A helical minibinder against a Bacillota thermonuclease family protein

A surface that mixes acidic and basic side chains with exposed tyrosines poses a difficult problem of recognition. A charge that complements one residue may repel its neighbor, and any polar group entering the interface must make up for the water it sheds. Such a site, formed largely from loops, was the target here, on a thermonuclease family protein from Bacillota.

Target sequence, possibly a single domain: YLEQKALDSVKEVTGIFTQTISNDQRILAEFVRHVDGDTTVLRIDGKEQKVRFLLIDTPETVKPNTKVQPYGIEASNRTKELLSTASEITFEYDKGDKTDRYGRALGYIFVDGTLLQKTLVREGLARVAYIKEPNTKYLLELEEAQEKAENESLGI

Starting binder, 84 residues: QEREERRRRNEEEFKRKVVKDFKQELMEDLEEGGGSLGEVSEEVLREMFRYAEKNPDEIAKKPPEEAKREVKRKVEEELRRRSQ

All structures were predicted, and every statement about binding was inferred from them without measurement. Each variant was compared with its parent, the best design up to that point.

The binder's first helix initially ran past target Tyr130, Glu60, Tyr102 and Lys50. Its second helix met the target loop from Val62 to Asn65, and the turn between its third and fourth helices met target Arg101.

With D21Y/A60E, predicted binding suffered greatly. In the parent, Asp21 of the first helix paired with target Arg104 and lay against Tyr102, while Ala60 of the third hydrogen-bonded to target Arg101 through its backbone. The variant could not be placed reliably. Exchanging the carboxylate for a bulky neutral ring was a plausible cause, though Glu60 of the binder may have contributed.

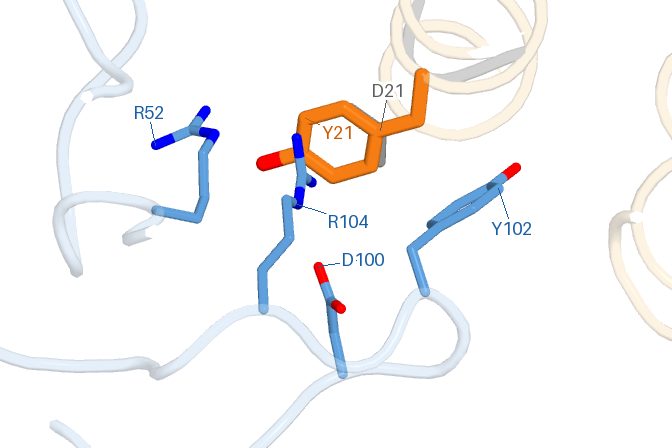
D21Y overlaid on the parent's pose near target Asp100, Tyr102 and Arg104, with the old side chain gray, the new one orange and target residues blue. These views use one predicted model apiece and draw its polar contacts as dashes; a bond that most other predictions lack is treated as absent in the text.

For modelled binding, F22V/K23S was highly detrimental. Binder Phe22 had only grazed target Tyr102, but Lys23 had formed a salt bridge with target Glu60 and a hydrogen bond to Thr66. Serine lacks that charge and reach, although without a dependable pose its effect could not be separated from that of valine.

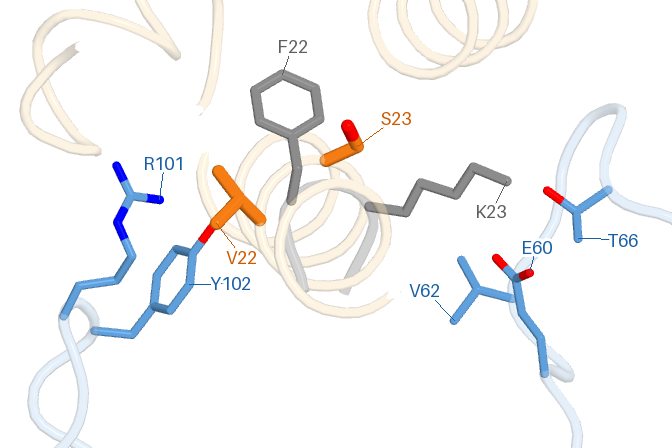
F22V/K23S overlaid on the parent's pose near target Glu60, Thr66 and Tyr102.

With E28K/F49Y in place, the binder was predicted to hold the target more loosely, and its position became uncertain. Binder Glu28 had paired with target Lys50, which a lysine would tend to repel. Phe49, in the second helix, had rested on target Val62, Lys63 and Pro64, where an added hydroxyl might be awkward to bury.

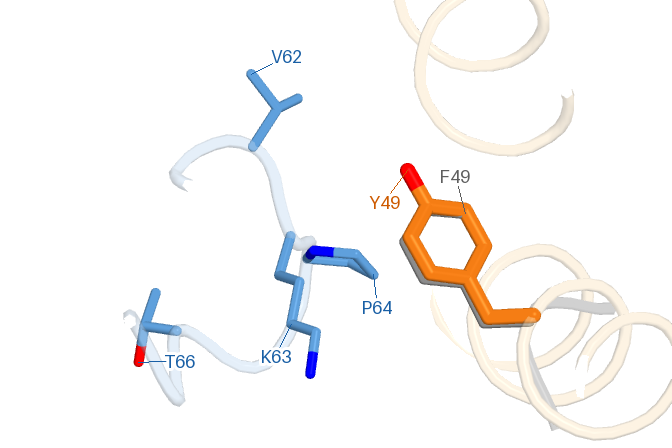
F49Y beside target Val62, Lys63 and Pro64.

The predicted affinity of F14W/D21N/E28H/R46Q came out far behind the parent's. Binder Phe14 had brushed target Tyr130 and Lys132, and Arg46 had engaged target Asn65. No clear complex emerged, perhaps because the replacements at 21 and 28 removed the acidic partners of target Arg104 and Lys50 together.

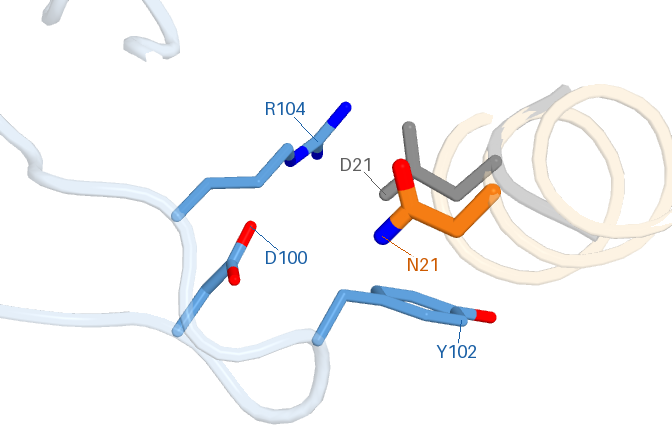
D21N overlaid on the parent's pose near target Asp100, Tyr102 and Arg104.

The K20R/K62N variant was predicted to bind much less strongly. Binder Lys20 had reached target Asp38, Asp57 and the backbone of Thr58, close to the like charge of Arg52. Arginine keeps the charge but has a broader head that may have fitted poorly. Binder Lys62, in a loop, had bonded to target Arg101 through its backbone, and the uncertain pose left its role unresolved.

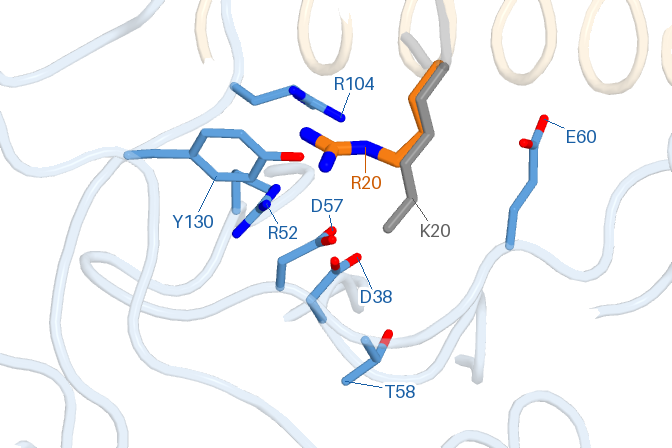
K20R overlaid on the parent's pose near target Asp38, Arg52, Asp57 and Thr58.

In the case of F49Y/P64D, computed binding suffered severely and no trustworthy pose remained. Besides adding the hydroxyl at 49 again, this variant removed binder Pro64, which had lain against target Arg101 and Tyr102 at the start of the fourth helix. Aspartate might attract arginine, but it offers little of proline's rigid, nonpolar surface.

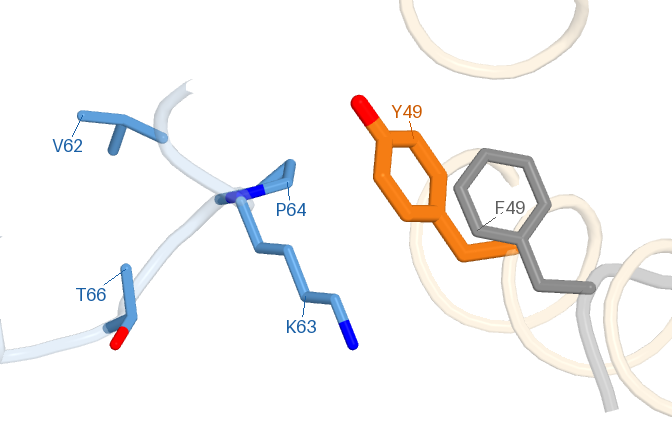
F49Y beside target Val62, Lys63, Pro64 and Thr66.

R16A/K23N/R46K/P64M was strongly detrimental to predicted binding. Removing binder Arg16 might have eased repulsion from target Arg127. However, Asn23 could not keep the salt bridge to target Glu60, Lys46 altered the side chain facing target Asn65, and flexible Met64 replaced the proline ring. The model gave no firm placement from which to apportion the loss.

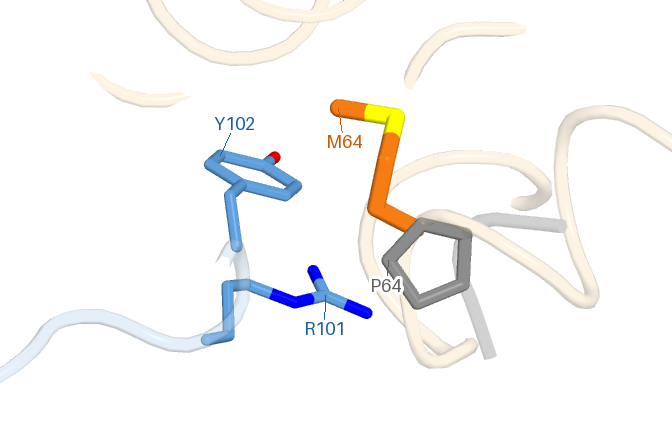
P64M beside target Arg101 and Tyr102.

Once E25N/E31R was introduced, the binder was predicted to bind more tightly, and this variant became the parent. In the first helix, Asn25 kept the contact with target Tyr102 but gave up the salt bridge that Glu25 had made with Lys50. Binder Arg31 only skimmed target Val62, where Glu31 had made no lasting contact. The contacts did not explain the gain, though a neutral amide may have been cheaper to desolvate beside the tyrosine.

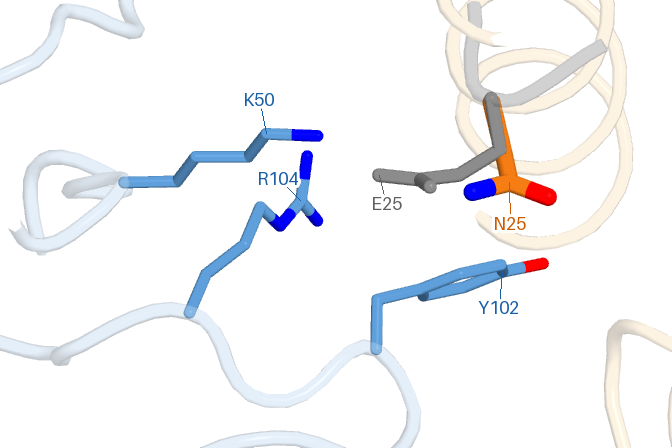
E25N beside target Lys50, Tyr102 and Arg104.

The computed affinity of D21N/P63F fell far short of the new parent's, with no settled pose. Binder Pro63 had scarcely met target Arg101, but may have shaped its own loop. Asn21 again removed the charge facing target Arg104, and the recurrence suggested, without proving, that this charge mattered.

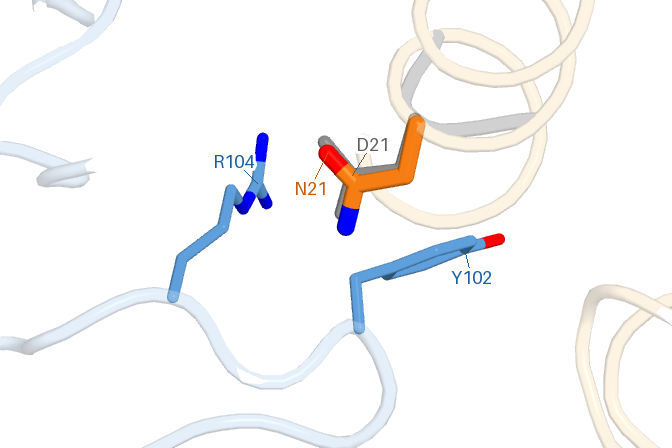
D21N overlaid on the parent's pose near target Tyr102 and Arg104.

The F14W/P64T variant was expected to bind less strongly. Binder Trp14 covered target Tyr130 and Lys132, where this parent's Phe14 had no steady contact. Thr64 stayed against target Tyr102 and exchanged proline's packing on Arg101 for hydrogen bonds, while binder Glu28 and Glu32 gained salt bridges to target Arg33 and Lys50. These added contacts did not account for the decline, which may have reflected the loss of proline's shape.

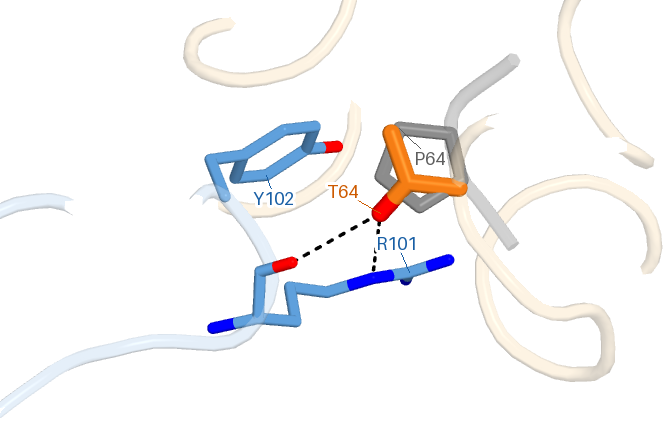
P64T beside target Arg101 and Tyr102.

With E13D/F22N, modelled binding suffered heavily and the pose was lost. Binder Glu13 had lain along target Tyr130 and hydrogen-bonded to its backbone, which the shorter aspartate may have been unable to reach. Asn22 also removed a large hydrophobic group that may have supported the binder's fold.

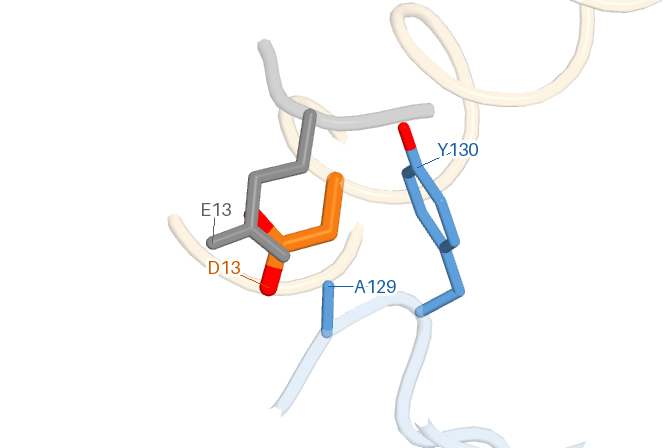
E13D overlaid on the parent's pose near target Ala129 and Tyr130.

For predicted binding, K17R/D21E/E53D/A60K was very unfavorable, leaving no credible arrangement of the chains. Binder Lys17 had leaned on target Tyr130 near Arg52 and Arg104, a positive neighborhood in which a larger cation might be crowded. Glu21 kept the charge facing target Arg104 but lengthened its tether, and Lys60 introduced a cation near target Arg101. Binder Glu53 had made no regular contact.

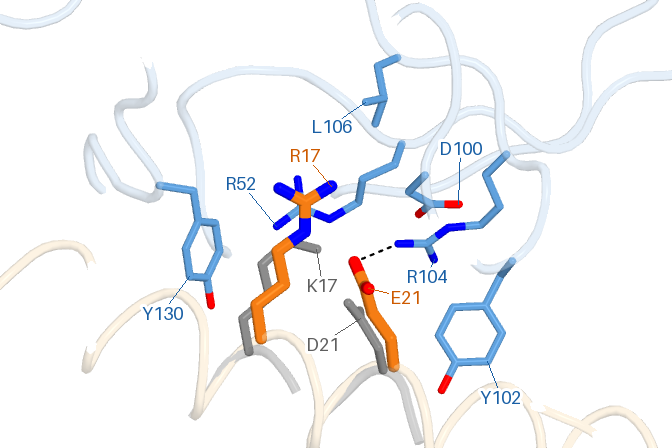
K17R/D21E beside target Arg52, Tyr102, Arg104 and Tyr130.

With K23R/A60L in place, the binder was predicted to grip more tightly, and both replacements were carried forward. Arg23 preserved the salt bridge to target Glu60. Leu60 packed against target Arg101 in place of alanine's backbone hydrogen bond, and binder Arg46 gained packing on target Asn65. The hydrocarbon stem of arginine can accept a nonpolar partner, which might explain why leucine appeared in a favored variant while glutamate and lysine had not, although none was tested alone.

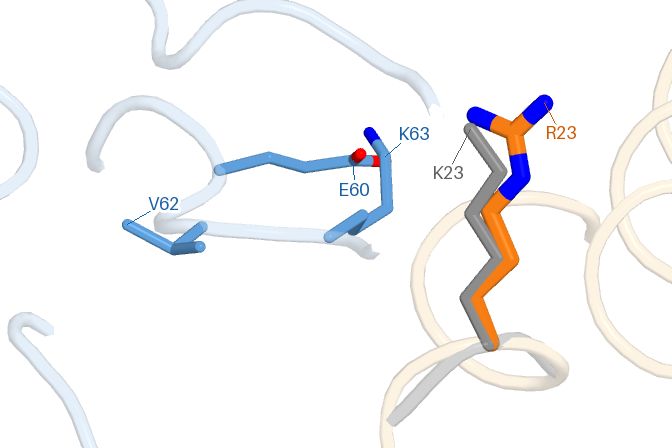
K23R beside target Glu60, Val62 and Lys63.

The modelled affinity of K20R/E32K came out well behind the parent's, and the complex was poorly defined. Arg20 again enlarged the group facing target Asp38 and Asp57. Binder Glu32 had been only marginally in touch with target Lys50, but reversing its charge could have introduced repulsion.

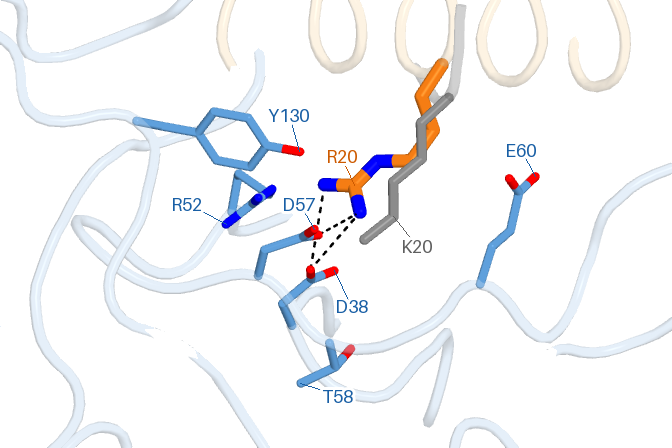
K20R beside target Asp38, Arg52, Asp57 and Glu60.

The R3E/F14M/K17Y/L37V variant was predicted to bind far less strongly. Binder positions 3 and 37 stayed out of steady contact. Met14 settled on target Tyr130, and Tyr17 spread from that ring to target Asp57 and Ala129, removing a positive charge near Arg52 and Arg104. Yet binder Glu13 lost its hold on target Ala129 and Tyr130, including the backbone hydrogen bond, suggesting that the new side chains had displaced a better interaction.

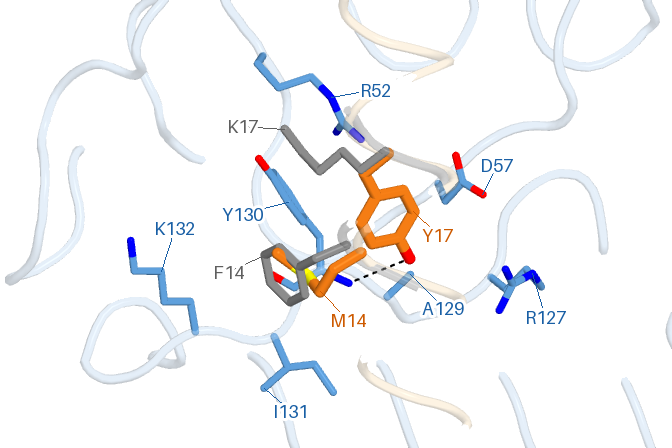
F14M/K17Y beside target Asp57, Ala129 and Tyr130.

On introducing K20R/N25E, predicted binding suffered greatly. Binder Arg20 paired with target Asp36 and Asp38, abandoning lysine's links to Asp57 and Thr58, and Glu25 regained target Lys50. The pose shifted, and binder Glu28, Arg46 and Ile59 lost interactions with target Lys50, Asn65 and Arg101, respectively. The new salt bridges seemed to come at the expense of the wider fit.

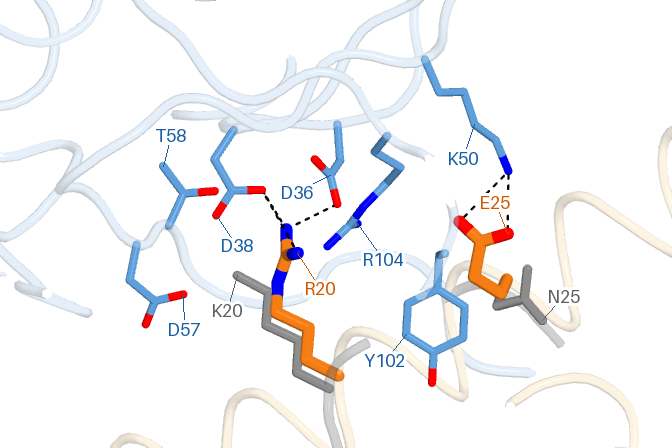
K20R/N25E beside target Asp36, Asp38, Lys50 and Tyr102.

For computed binding, R46K/P64H was sharply detrimental. Binder Lys46 kept only a faint contact with target Pro64 and Asn65, without the earlier hydrogen bond. His64 retained target Tyr102, but both it and binder Leu60 left Arg101, and binder Glu28 moved from target Lys50 to Arg33 and Val35. Loosening the hold on two separate target loops probably explained the loss.

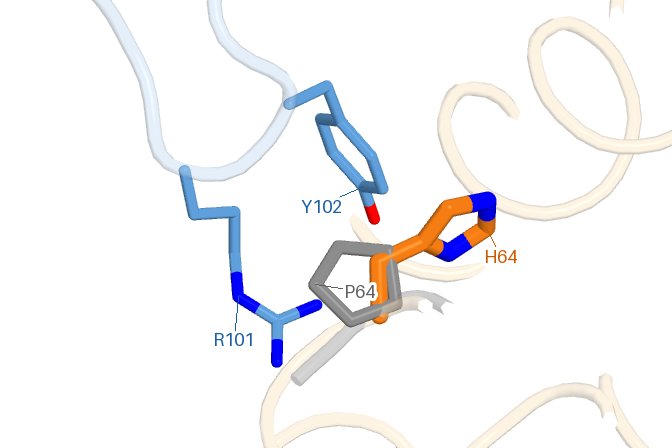
P64H beside target Arg101 and Tyr102.

Once E13Q/K20I/R23Q/R46E was introduced, the binder was predicted to bind more tightly, and this became the next parent. Gln13 gave up a salt bridge to target Arg127 but kept the packing on Ala129 and Tyr130 and the backbone hydrogen bond. Ile20 retained only the packing on target Glu60, shedding lysine's polar bonds and its repulsion from Arg52. Gln23 left target Glu60 and lightly met Lys63, while Glu46 hydrogen-bonded to target Asn65.

Elsewhere, binder Asn10 and Phe14 gained contacts with target Ile131, and Arg16 no longer lay close to target Arg127. Better packing and less repulsion may have outweighed the lost salt bridges, but no single replacement could be credited.

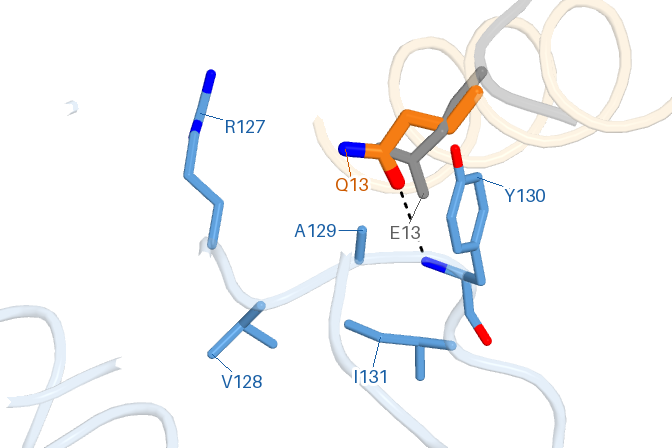
E13Q beside target Arg127, Ala129, Tyr130 and Ile131.

The predicted affinity of I20K/N25E came out behind the parent's. Binder Lys20 recovered target Asp38, Asp57 and Thr58, along with its proximity to Arg52. Glu25 paired with target Lys50, but binder Glu28 switched from that lysine to Arg33, and Phe22 lost a backbone hydrogen bond to target Tyr102. As in the earlier return to Glu25, the two glutamates did not share Lys50, so part of the apparent gain was only an exchange.

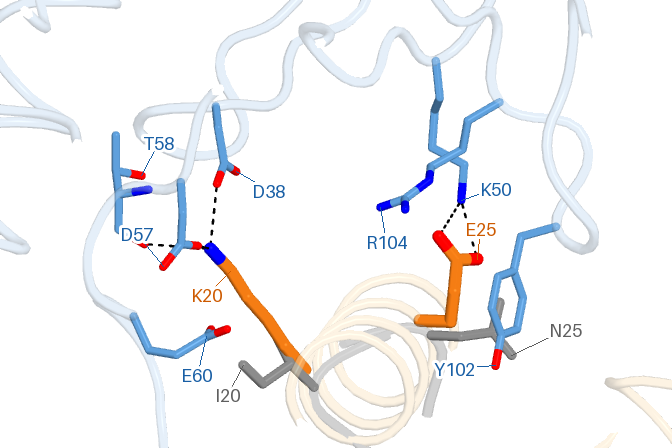
I20K/N25E beside target Asp38, Lys50, Asp57 and Tyr102.

The best design therefore differed from the start by E13Q/K20I/K23Q/E25N/E31R/R46E/A60L. It had a confidently modelled interface and was predicted to bind far better than the starting binder.

Final sequence: QEREERRRRNEEQFKRKVVIDFQQNLMEDLREGGGSLGEVSEEVLEEMFRYAEKNPDEILKKPPEEAKREVKRKVEEELRRRSQ

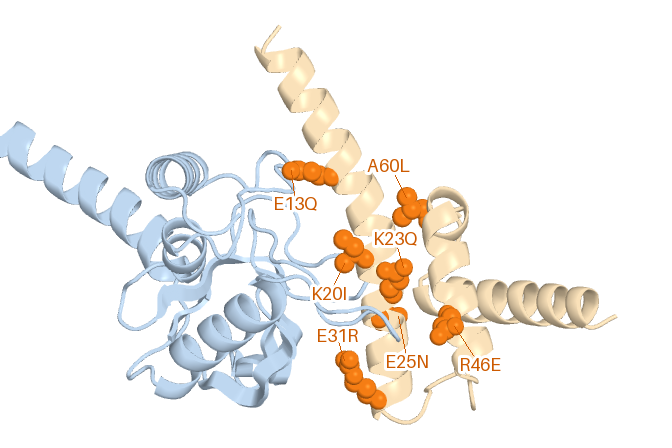
The final complex, with the target pale blue, the binder pale orange and side chains that differ from the start shown as orange spheres.

The predictions favored a binder that fitted closely against the target's loops and used charge selectively, although all replacements were judged in combination. Target Ala129 through Lys132 was served by amides at binder positions 10 and 13, long enough to reach the backbone, with Phe14 and Lys17 against Tyr130. Target Arg101 and Tyr102 were best met by nonpolar Leu60 and Pro64 and neutral Asn25, supported by backbone hydrogen bonds from binder Phe22 and Lys62. The target's Lys63 to Asn65 loop took hydrophobic Leu45 and Phe49, hydrogen bonds from Glu42 and Glu46, and a salt bridge from Glu53. Near target Glu60, the preferred design carried nonpolar Ile20 and hydrogen-bonding Gln24.

Binder Asp21 opposite target Arg104 and binder Glu28 opposite target Lys50 were the charges most worth keeping, since every variant that replaced either was predicted to bind worse. The same held for binder Phe49 and Pro64. The predictions also disfavored variants with arginine at binder position 20, aspartate at 13, a larger side chain at 17, lysine at 46, a charge at 60 or a return to glutamate at 25. An added salt bridge was no assurance of better predicted binding when the surrounding fit was disturbed.